# Replacements in a minibinder against a Legionella STAS-like protein

The target was a STAS-like domain-containing protein from Legionella.

Target sequence: MTSFKINLKDMIASEPSRASAVNIRKEILNLLKVYDTVQLDLKNVNFTPSVADEIIGVLATELGAVIFKQKIHLINVSESQKALMSHVVARRLINSEKSFHKL

Starting binder sequence: MESFEEIEEKIEKLAREILRESRELLRESGGSGNNKELLIEIGIIKAFIYFGDDSPRSRFLRRLFLRKFKRLLEED

Here is the predicted structure of the unmutated complex.
């Protein structure tokens, strides 16, 4: 099993834009074409809600729960980051409800 | 320091909170508050957000969380 670690602080500028967040997500997806897992190190990362949504929210909905749990490992996550990411993911999954609905 | 029972109580409390918040958000968006498949998918991703690394402790806590979360869904 191969893994690649992203130091997210190094990829996020002190005032990240939506475009930079999209590029980070695309890089994560590209790494998953080569590696079995990607570890996202969140130490000292300042998420705005919009950046958290563009990286984690969209990533979770694009991968789905099965692939997300298999391939995305979050490390050094603060309690506030957990709450924020949890919220944006829930909103994204609910907004794509028909994609997960079997009936 | 933390006993097994204390860990279980903390994880059950988190599972109750996350389920309640997820149902509120689902209702606010006009969705079915009783969509168990969607709520399970939310619970899985949140487990990996809260306990996301590949340590034995995180694997144990994720399994415990999901067990509690799914049981709470069935109590509706």
């Amino acid at each position: 099993m191969t893994s690649f670690k992203i130091n997210l602080k190094d990829m996020i500028a002190s005032e990240p834009s939506r475009a930079s967040a999209v590029n980070i997500r695309k890089e994560i997806l590209n790494l998953l074409k080569v590696y079995d897992t990607v570890q996202l190190d969140l130490k000292n990362v300042n998420f705005t809600p919009s950046v958290a949504d563009e990286i984690i929210g969209v990533l979770a909905t694009e991968l789905g729960a099965v692939i997300f749990k298999q391939k995305i490992h979050l490390i050094n996550v603060s309690e506030s980051q957990k709450a924020l990411m949890s919220h944006v993911v829930a909103r994204r999954l609910i907004n794509s409800e028909k994609s997960f609905h079997k009936l | 320091m933390e006993s097994f029972e204390e860990i279980e109580e903390k994880i059950e409390k988190l599972a109750r909170e996350i389920l309640r918040e997820s149902r509120e958000l689902l209702r606010e968006s006009g969705g079915s508050g009783n969509n168990k498949e969607l709520l399970i998918e939310i619970g899985i991703i949140k487990a990996f957000i809260y306990f996301g690394d590949d340590s034995p402790r995180s694997r144990f806590l994720r399994r415990l969380f999901l067990r509690k979360f799914k049981r709470l869904l069935e109590e509706d």

All structures and binding outcomes described here were predicted by computation, and none was measured.

## 1. L38Q, K46Q and Y50H

In the binder's second helix, L38 lay against target L93, I94 and E97, K46 hydrogen-bonded to target S86, and Y50 met target K82 through packing and a backbone hydrogen bond. Together, L38Q, K46Q and Y50H were expected to weaken binding greatly. No reliable pose emerged, so the starting design remained the running best. Reduced hydrophobic packing was a possible cause, but the three effects could not be separated.

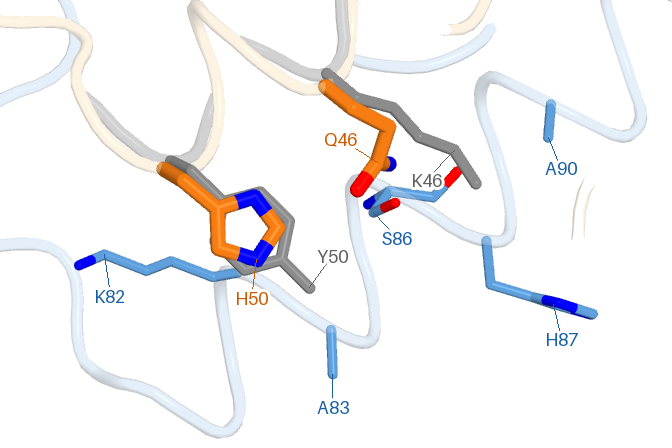
K46Q and Y50H overlaid on the starting pose near target K82 and S86, with old side chains gray, new ones orange and target residues blue. Each close-up shows one of several predicted models, with close polar atoms joined by dashes; the text follows the consensus of the predictions, so the two can differ.

## 2. L25Q and I42L

Binder L25, in the first helix, touched target A90, R91 and I94, while binder I42, in the second, touched target L93 and I94. When modeled, L25Q with I42L appeared to enhance binding, and this mutant became the running best. Q25 hydrogen-bonded to target H87, and L42 rested on target A90 and L93. The gain could have come from the amide's polar contact, a better fit of leucine against the target helix, or both.

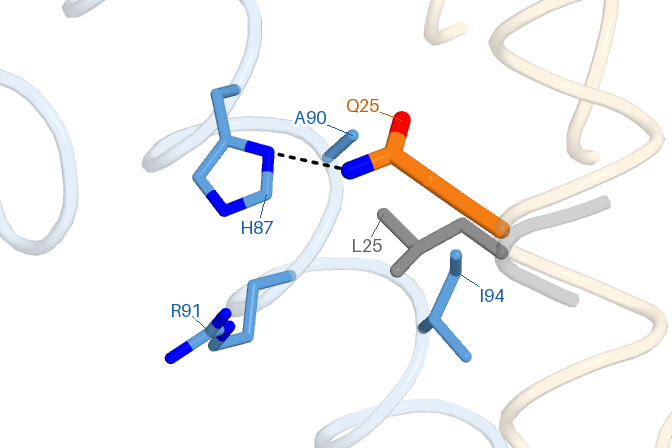
L25Q beside target H87, A90, R91 and I94.

## 3. E41Y and Y50H

Binder E41, in the second helix, contacted target A65 and L93, and binder Y50 still engaged target K82. Carrying E41Y and Y50H, the predicted complex appeared far less stable than the running best. The binder could not be placed with confidence. The added ring at position 41 may have crowded the interface, or histidine may have covered target K82 less well than tyrosine.

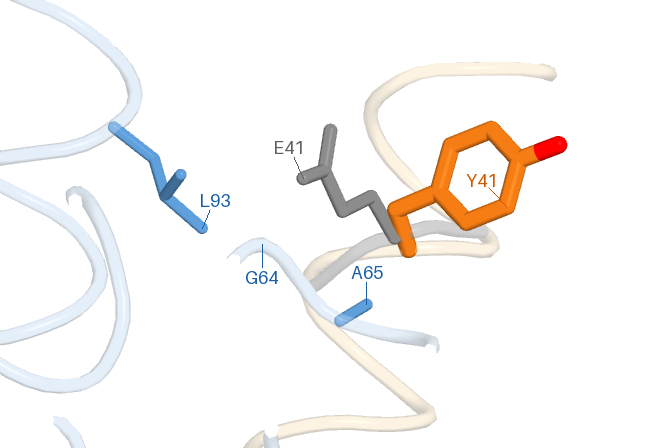
E41Y overlaid on the earlier pose near target G64, A65 and L93.

## 4. N35S, L38S and K46R

Binder loop residue N35 grazed target E97, while L38 and K46 retained their starting contacts with the target helix. The replacements N35S, L38S and K46R were expected to weaken binding sharply. The mutant had no dependable pose and was set aside. Like mutant 1, it made position 38 polar and altered K46, so lost packing and a disturbed hydrogen bond to target S86 both remained possible explanations.

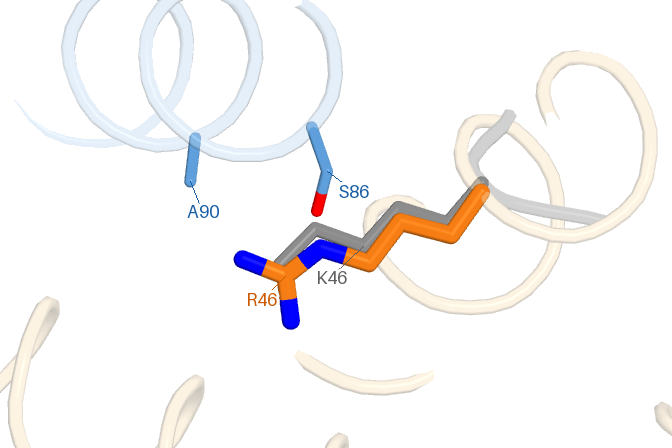
K46R superimposed on the earlier pose beside target S86 and A90.

## 5. S29A, G31V and I45L

Binder S29, in the first helix, made a backbone hydrogen bond with target K98, and loop residue G31 had no lasting contact. I45, in the second helix, sat against target A60, A65, F68 and V89. The modeled combination of S29A, G31V and I45L appeared to enhance binding, and all three were carried forward.

The pose shifted, placing L45 against target K69, V89, A90 and L93. A29 only brushed target I94 and N95, and V31 found no steady partner. Binder E21 gained a hydrogen bond to target H87, Q25 packed against that histidine, and I49 reached target S86, although L38 lost its contacts. Leucine's different branching may have reseated the helix, but no mutant tested it alone.

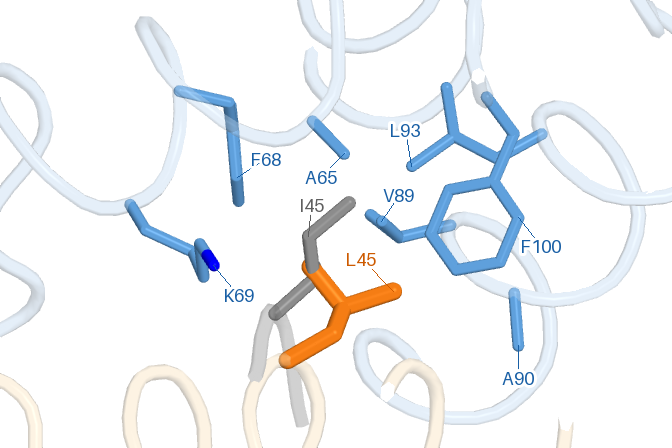
I45L among target F68, K69, V89, A90 and L93.

## 6. L38F and L45E

Binder L38 now lacked a steady contact, whereas L45 lay among target K69, V89, A90 and L93. With L38F and L45E, the computed complex appeared much less stable than the running best. No convincing pose was found. A carboxylate in the largely nonpolar site around position 45 was probably costly, even with target K69 nearby, although L38F may also have contributed.

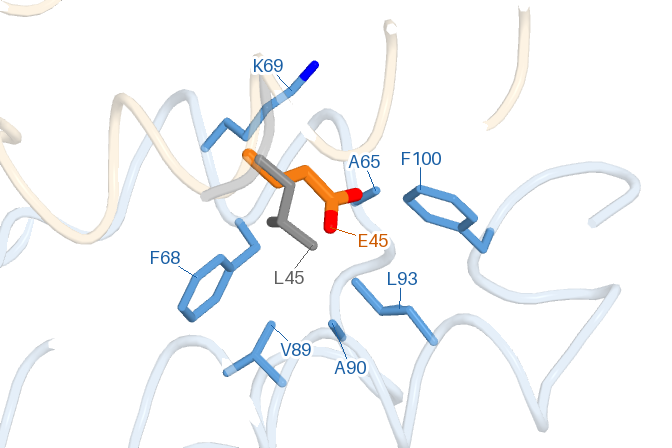
L45E overlaid on the earlier pose among target F68, K69, V89 and L93.

## 7. Q25T, A29W and L42V

Binder Q25 hydrogen-bonded to both the side chain and backbone of target H87, A29 lightly touched target I94 and N95, and L42 rested on target I94. Q25T, A29W and L42V were together expected to weaken binding severely. The mutant lacked a reliable pose and was not kept. Threonine and valine are shorter and less suited to helices than the residues they replaced, and tryptophan needs far more room than alanine; any of these differences could have mattered.

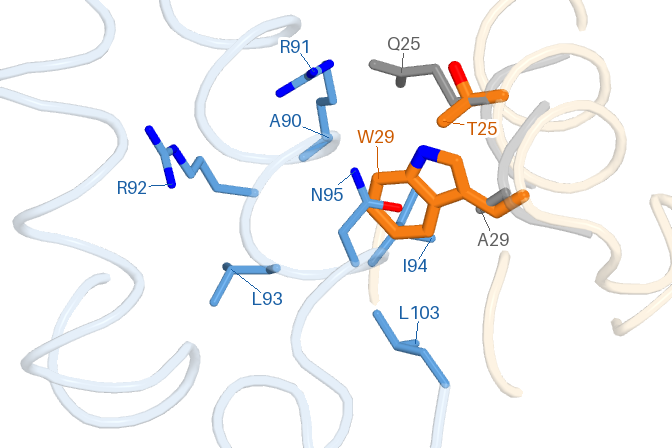
A29W and Q25T laid onto the earlier pose near target R91, I94 and N95.

## 8. L26M and I44S

Binder L26, in the first helix, contacted target I94, and I44, in the second, leaned on target K69. In the model, L26M with I44S appeared to enhance binding, giving a new running best.

M26 kept the contact with target I94, and S44 hydrogen-bonded to target K69. Binder A29 gained a backbone hydrogen bond with target K98, V31 packed against the same lysine, and L38 regained target L93. In exchange, E21 lost its bond to target H87, and L45 parted from target A90 and L93. A hydroxyl suited to lysine's amino group and a flexible methionine were both plausible contributors.

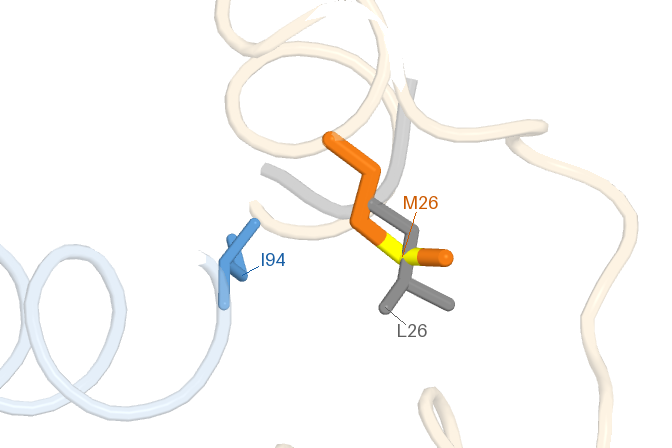
L26M beside target I94.

## 9. L42I, S44G and F48Y

Along the binder's second helix, L42 touched target A90, L93 and I94, S44 bonded to target K69, and F48 lay against target F68, K69 and L74. Carrying L42I, S44G and F48Y, the predicted complex appeared far less stable than the running best. Its pose was uncertain. Glycine removed a hydrogen-bonding side chain and may have loosened the helix, while altered branching at 42 or the added hydroxyl at 48 could have disturbed packing.

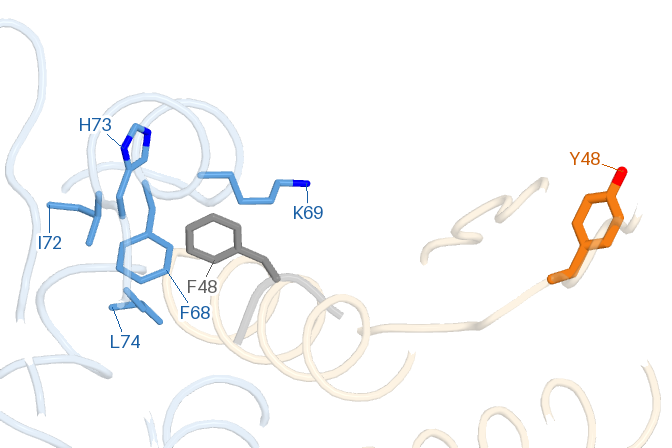
F48Y overlaid on the earlier pose near target F68, K69 and L74.

## 10. F4L and L42I

Binder F4, in the first helix, made no persistent target contact, while L42 covered target A90, L93 and I94. F4L with L42I was expected to weaken binding greatly. No trustworthy pose resulted, and neither replacement was kept. Together with mutants 2 and 9, this suggested a preference for leucine at 42. However, the starting design had accommodated isoleucine there, and F4L could have affected the binder's own fold.

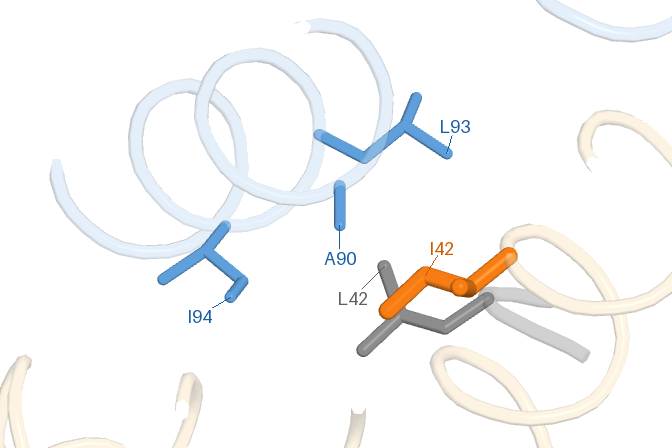
L42I with target A90, L93 and I94.

## 11. F48D and D54F

Binder F48 packed against target F68, K69 and L74, and loop residue D54 against target H73. When modeled, F48D and D54F appeared to impair binding, leaving the running best unchanged.

D48 formed a salt bridge with target K69, but F54 scarcely reached target H73. Binder R62 came near the like-charged target K69, V31 lost target K98, and L38 lost target L93 and E97. The new charge pair apparently did not repay the lost packing and added repulsion.

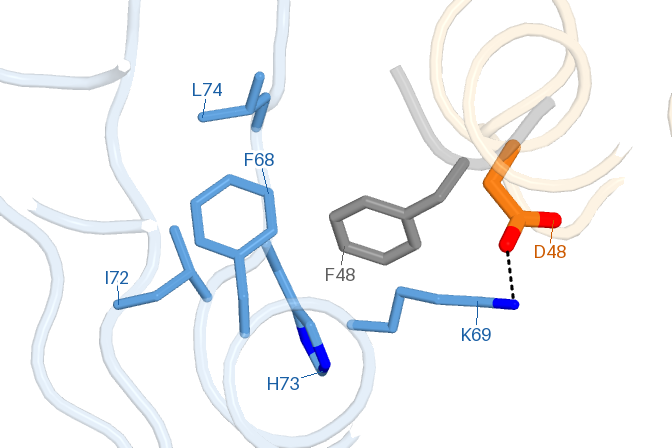
F48D near target F68, K69, H73 and L74.

## 12. L42F and F48Q

Binder L42 occupied the patch formed by target A90, L93 and I94, and F48 the one formed by target F68, K69 and L74. With L42F and F48Q, the modeled complex appeared much less stable than the running best.

F42 retained target A90 and I94, and Q48 only target K69. Binder I49 traded target F68 for L74, L38 lost target L93, and G52 lost its backbone hydrogen bond with target L74. Both patches seemed less well matched, perhaps through excess bulk at one and a missing ring at the other.

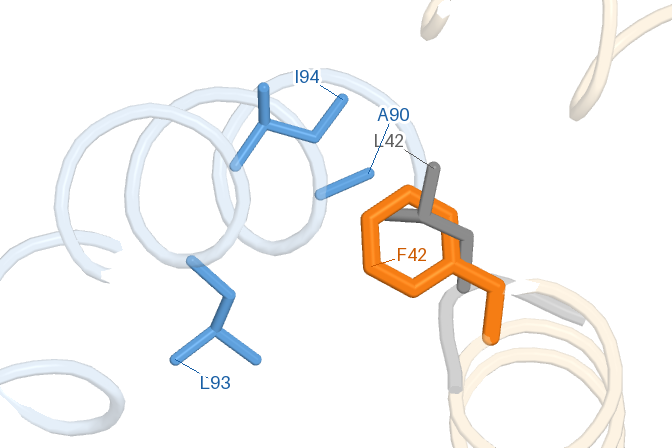
L42F against target A90, L93 and I94.

## 13. E41R and D54T

Binder E41 sat close to the similarly charged target E97, and D54 touched target H73. E41R with D54T was expected to weaken binding, and the pair was not retained.

R41 formed a salt bridge with target E97 and packed against target L93, while T54 still touched target H73. However, binder G52 and D53 both lost their backbone hydrogen bonds with target L74. Losing this pairing with the target strand probably outweighed the improved charge match.

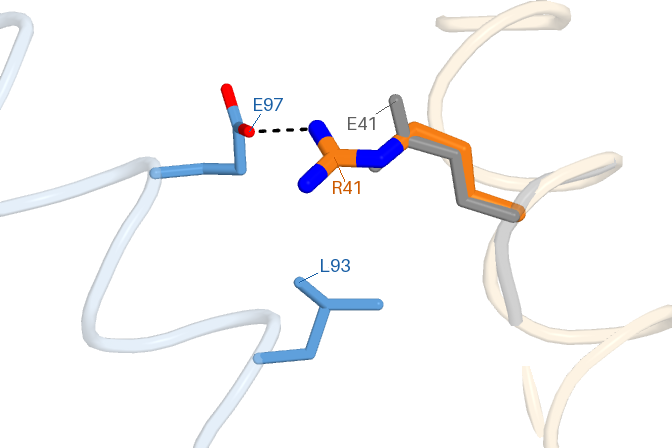
E41R beside target L93 and E97.

## 14. L38F and E41D

Binder L38 rested on target L93 and E97, with binder E41 near that same glutamate. In the model, L38F and E41D appeared to impair binding severely relative to the running best.

F38 contacted target I94 and E97, and D41 had no steady partner. Binder Q25 lost its bond to the backbone of target H87, L42 lost target L93, and F48 lost target L74. The bulkier ring may have displaced neighboring contacts, though its effect was not separated from that of aspartate, a poor helix former.

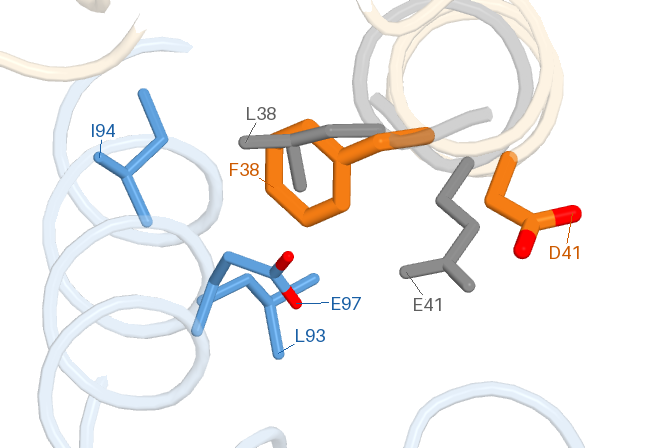
L38F and E41D near target L93, I94 and E97.

## 15. F48T and Y50H

Binder F48 contacted target F68, K69 and L74, and Y50 engaged target K82. Carrying F48T and Y50H, the predicted complex appeared far less stable than the running best. No pose could be assigned confidently. Every mutant that replaced either residue had fared worse, consistent with a need for large aromatic side chains here, although none changed just one position.

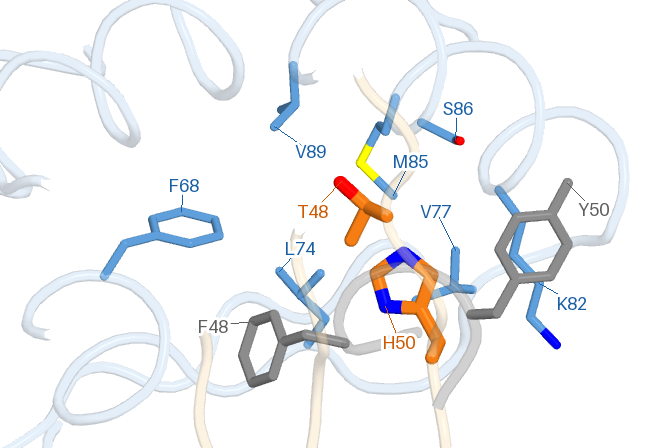
F48T and Y50H overlaid on the earlier pose near target F68, L74 and K82.

## 16. E21K, L38E and L42M

Binder E21, in the first helix, grazed target S86, L38 touched target L93 and E97, and L42 touched target A90, L93 and I94. E21K, L38E and L42M were together expected to weaken binding greatly. The mutant had no reliable pose and was dropped. Glutamate at 38 may have sacrificed packing while repelling target E97, but the other replacements could not be excluded as causes.

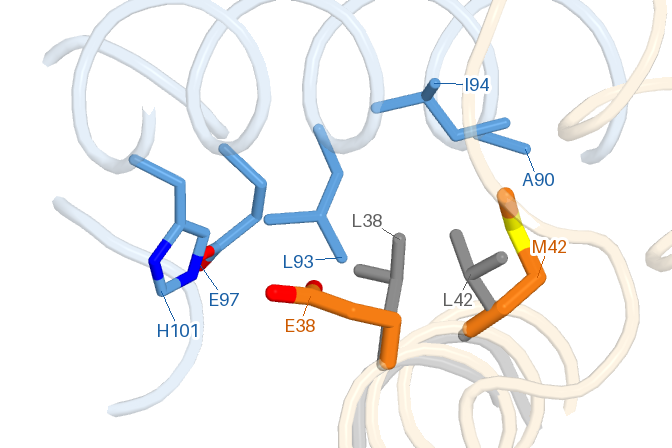
L38E and L42M superimposed on the earlier pose near target L93, I94 and E97.

## The best design and what the predictions favored

Mutant 8 was the best overall. It carried L25Q, L26M, S29A, G31V, I42L, I44S and I45L, had a confidently modeled interface, and was predicted to bind far better than the starting design.

Final binder sequence: MESFEEIEEKIEKLAREILRESREQMREAGVSGNNKELLIELGSLKAFIYFGDDSPRSRFLRRLFLRKFKRLLEED

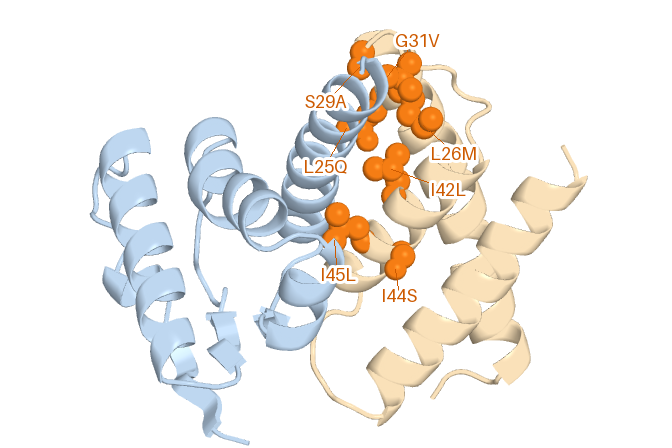
The final complex, with the target pale blue, the binder pale orange and side chains differing from the start shown as orange spheres.

Because replacements were always combined, preferences at single positions remained inferences. The predictions favored a hydrophobic face on the binder's second helix, with leucines at 38, 42 and 45 covering target F68, V89, A90, L93 and I94. Further along, they favored phenylalanine at 48 against target F68, K69 and L74, and tyrosine at 50 against target K82. Binder I49, never replaced, contacted target F68, K82, M85 and S86, while binder M26 and V31 extended the nonpolar cover over target I94.

Around this core, the predictions favored neutral hydrogen-bonding side chains: glutamine at 25 for target H87 and serine at 44 for target K69. They also favored keeping binder K46 against target S86 and D54 against target H73, along with the backbone bonds from binder A29 to target K98 and from binder G52 and D53 to target L74.

The predictions disfavored mutants with polar or charged residues at 38, 45 or 48, phenylalanine at 38 or 42, β-branched residues at 42, or histidine at 50. New salt bridges brought no net predicted benefit when hydrophobic packing or backbone pairing was lost alongside them.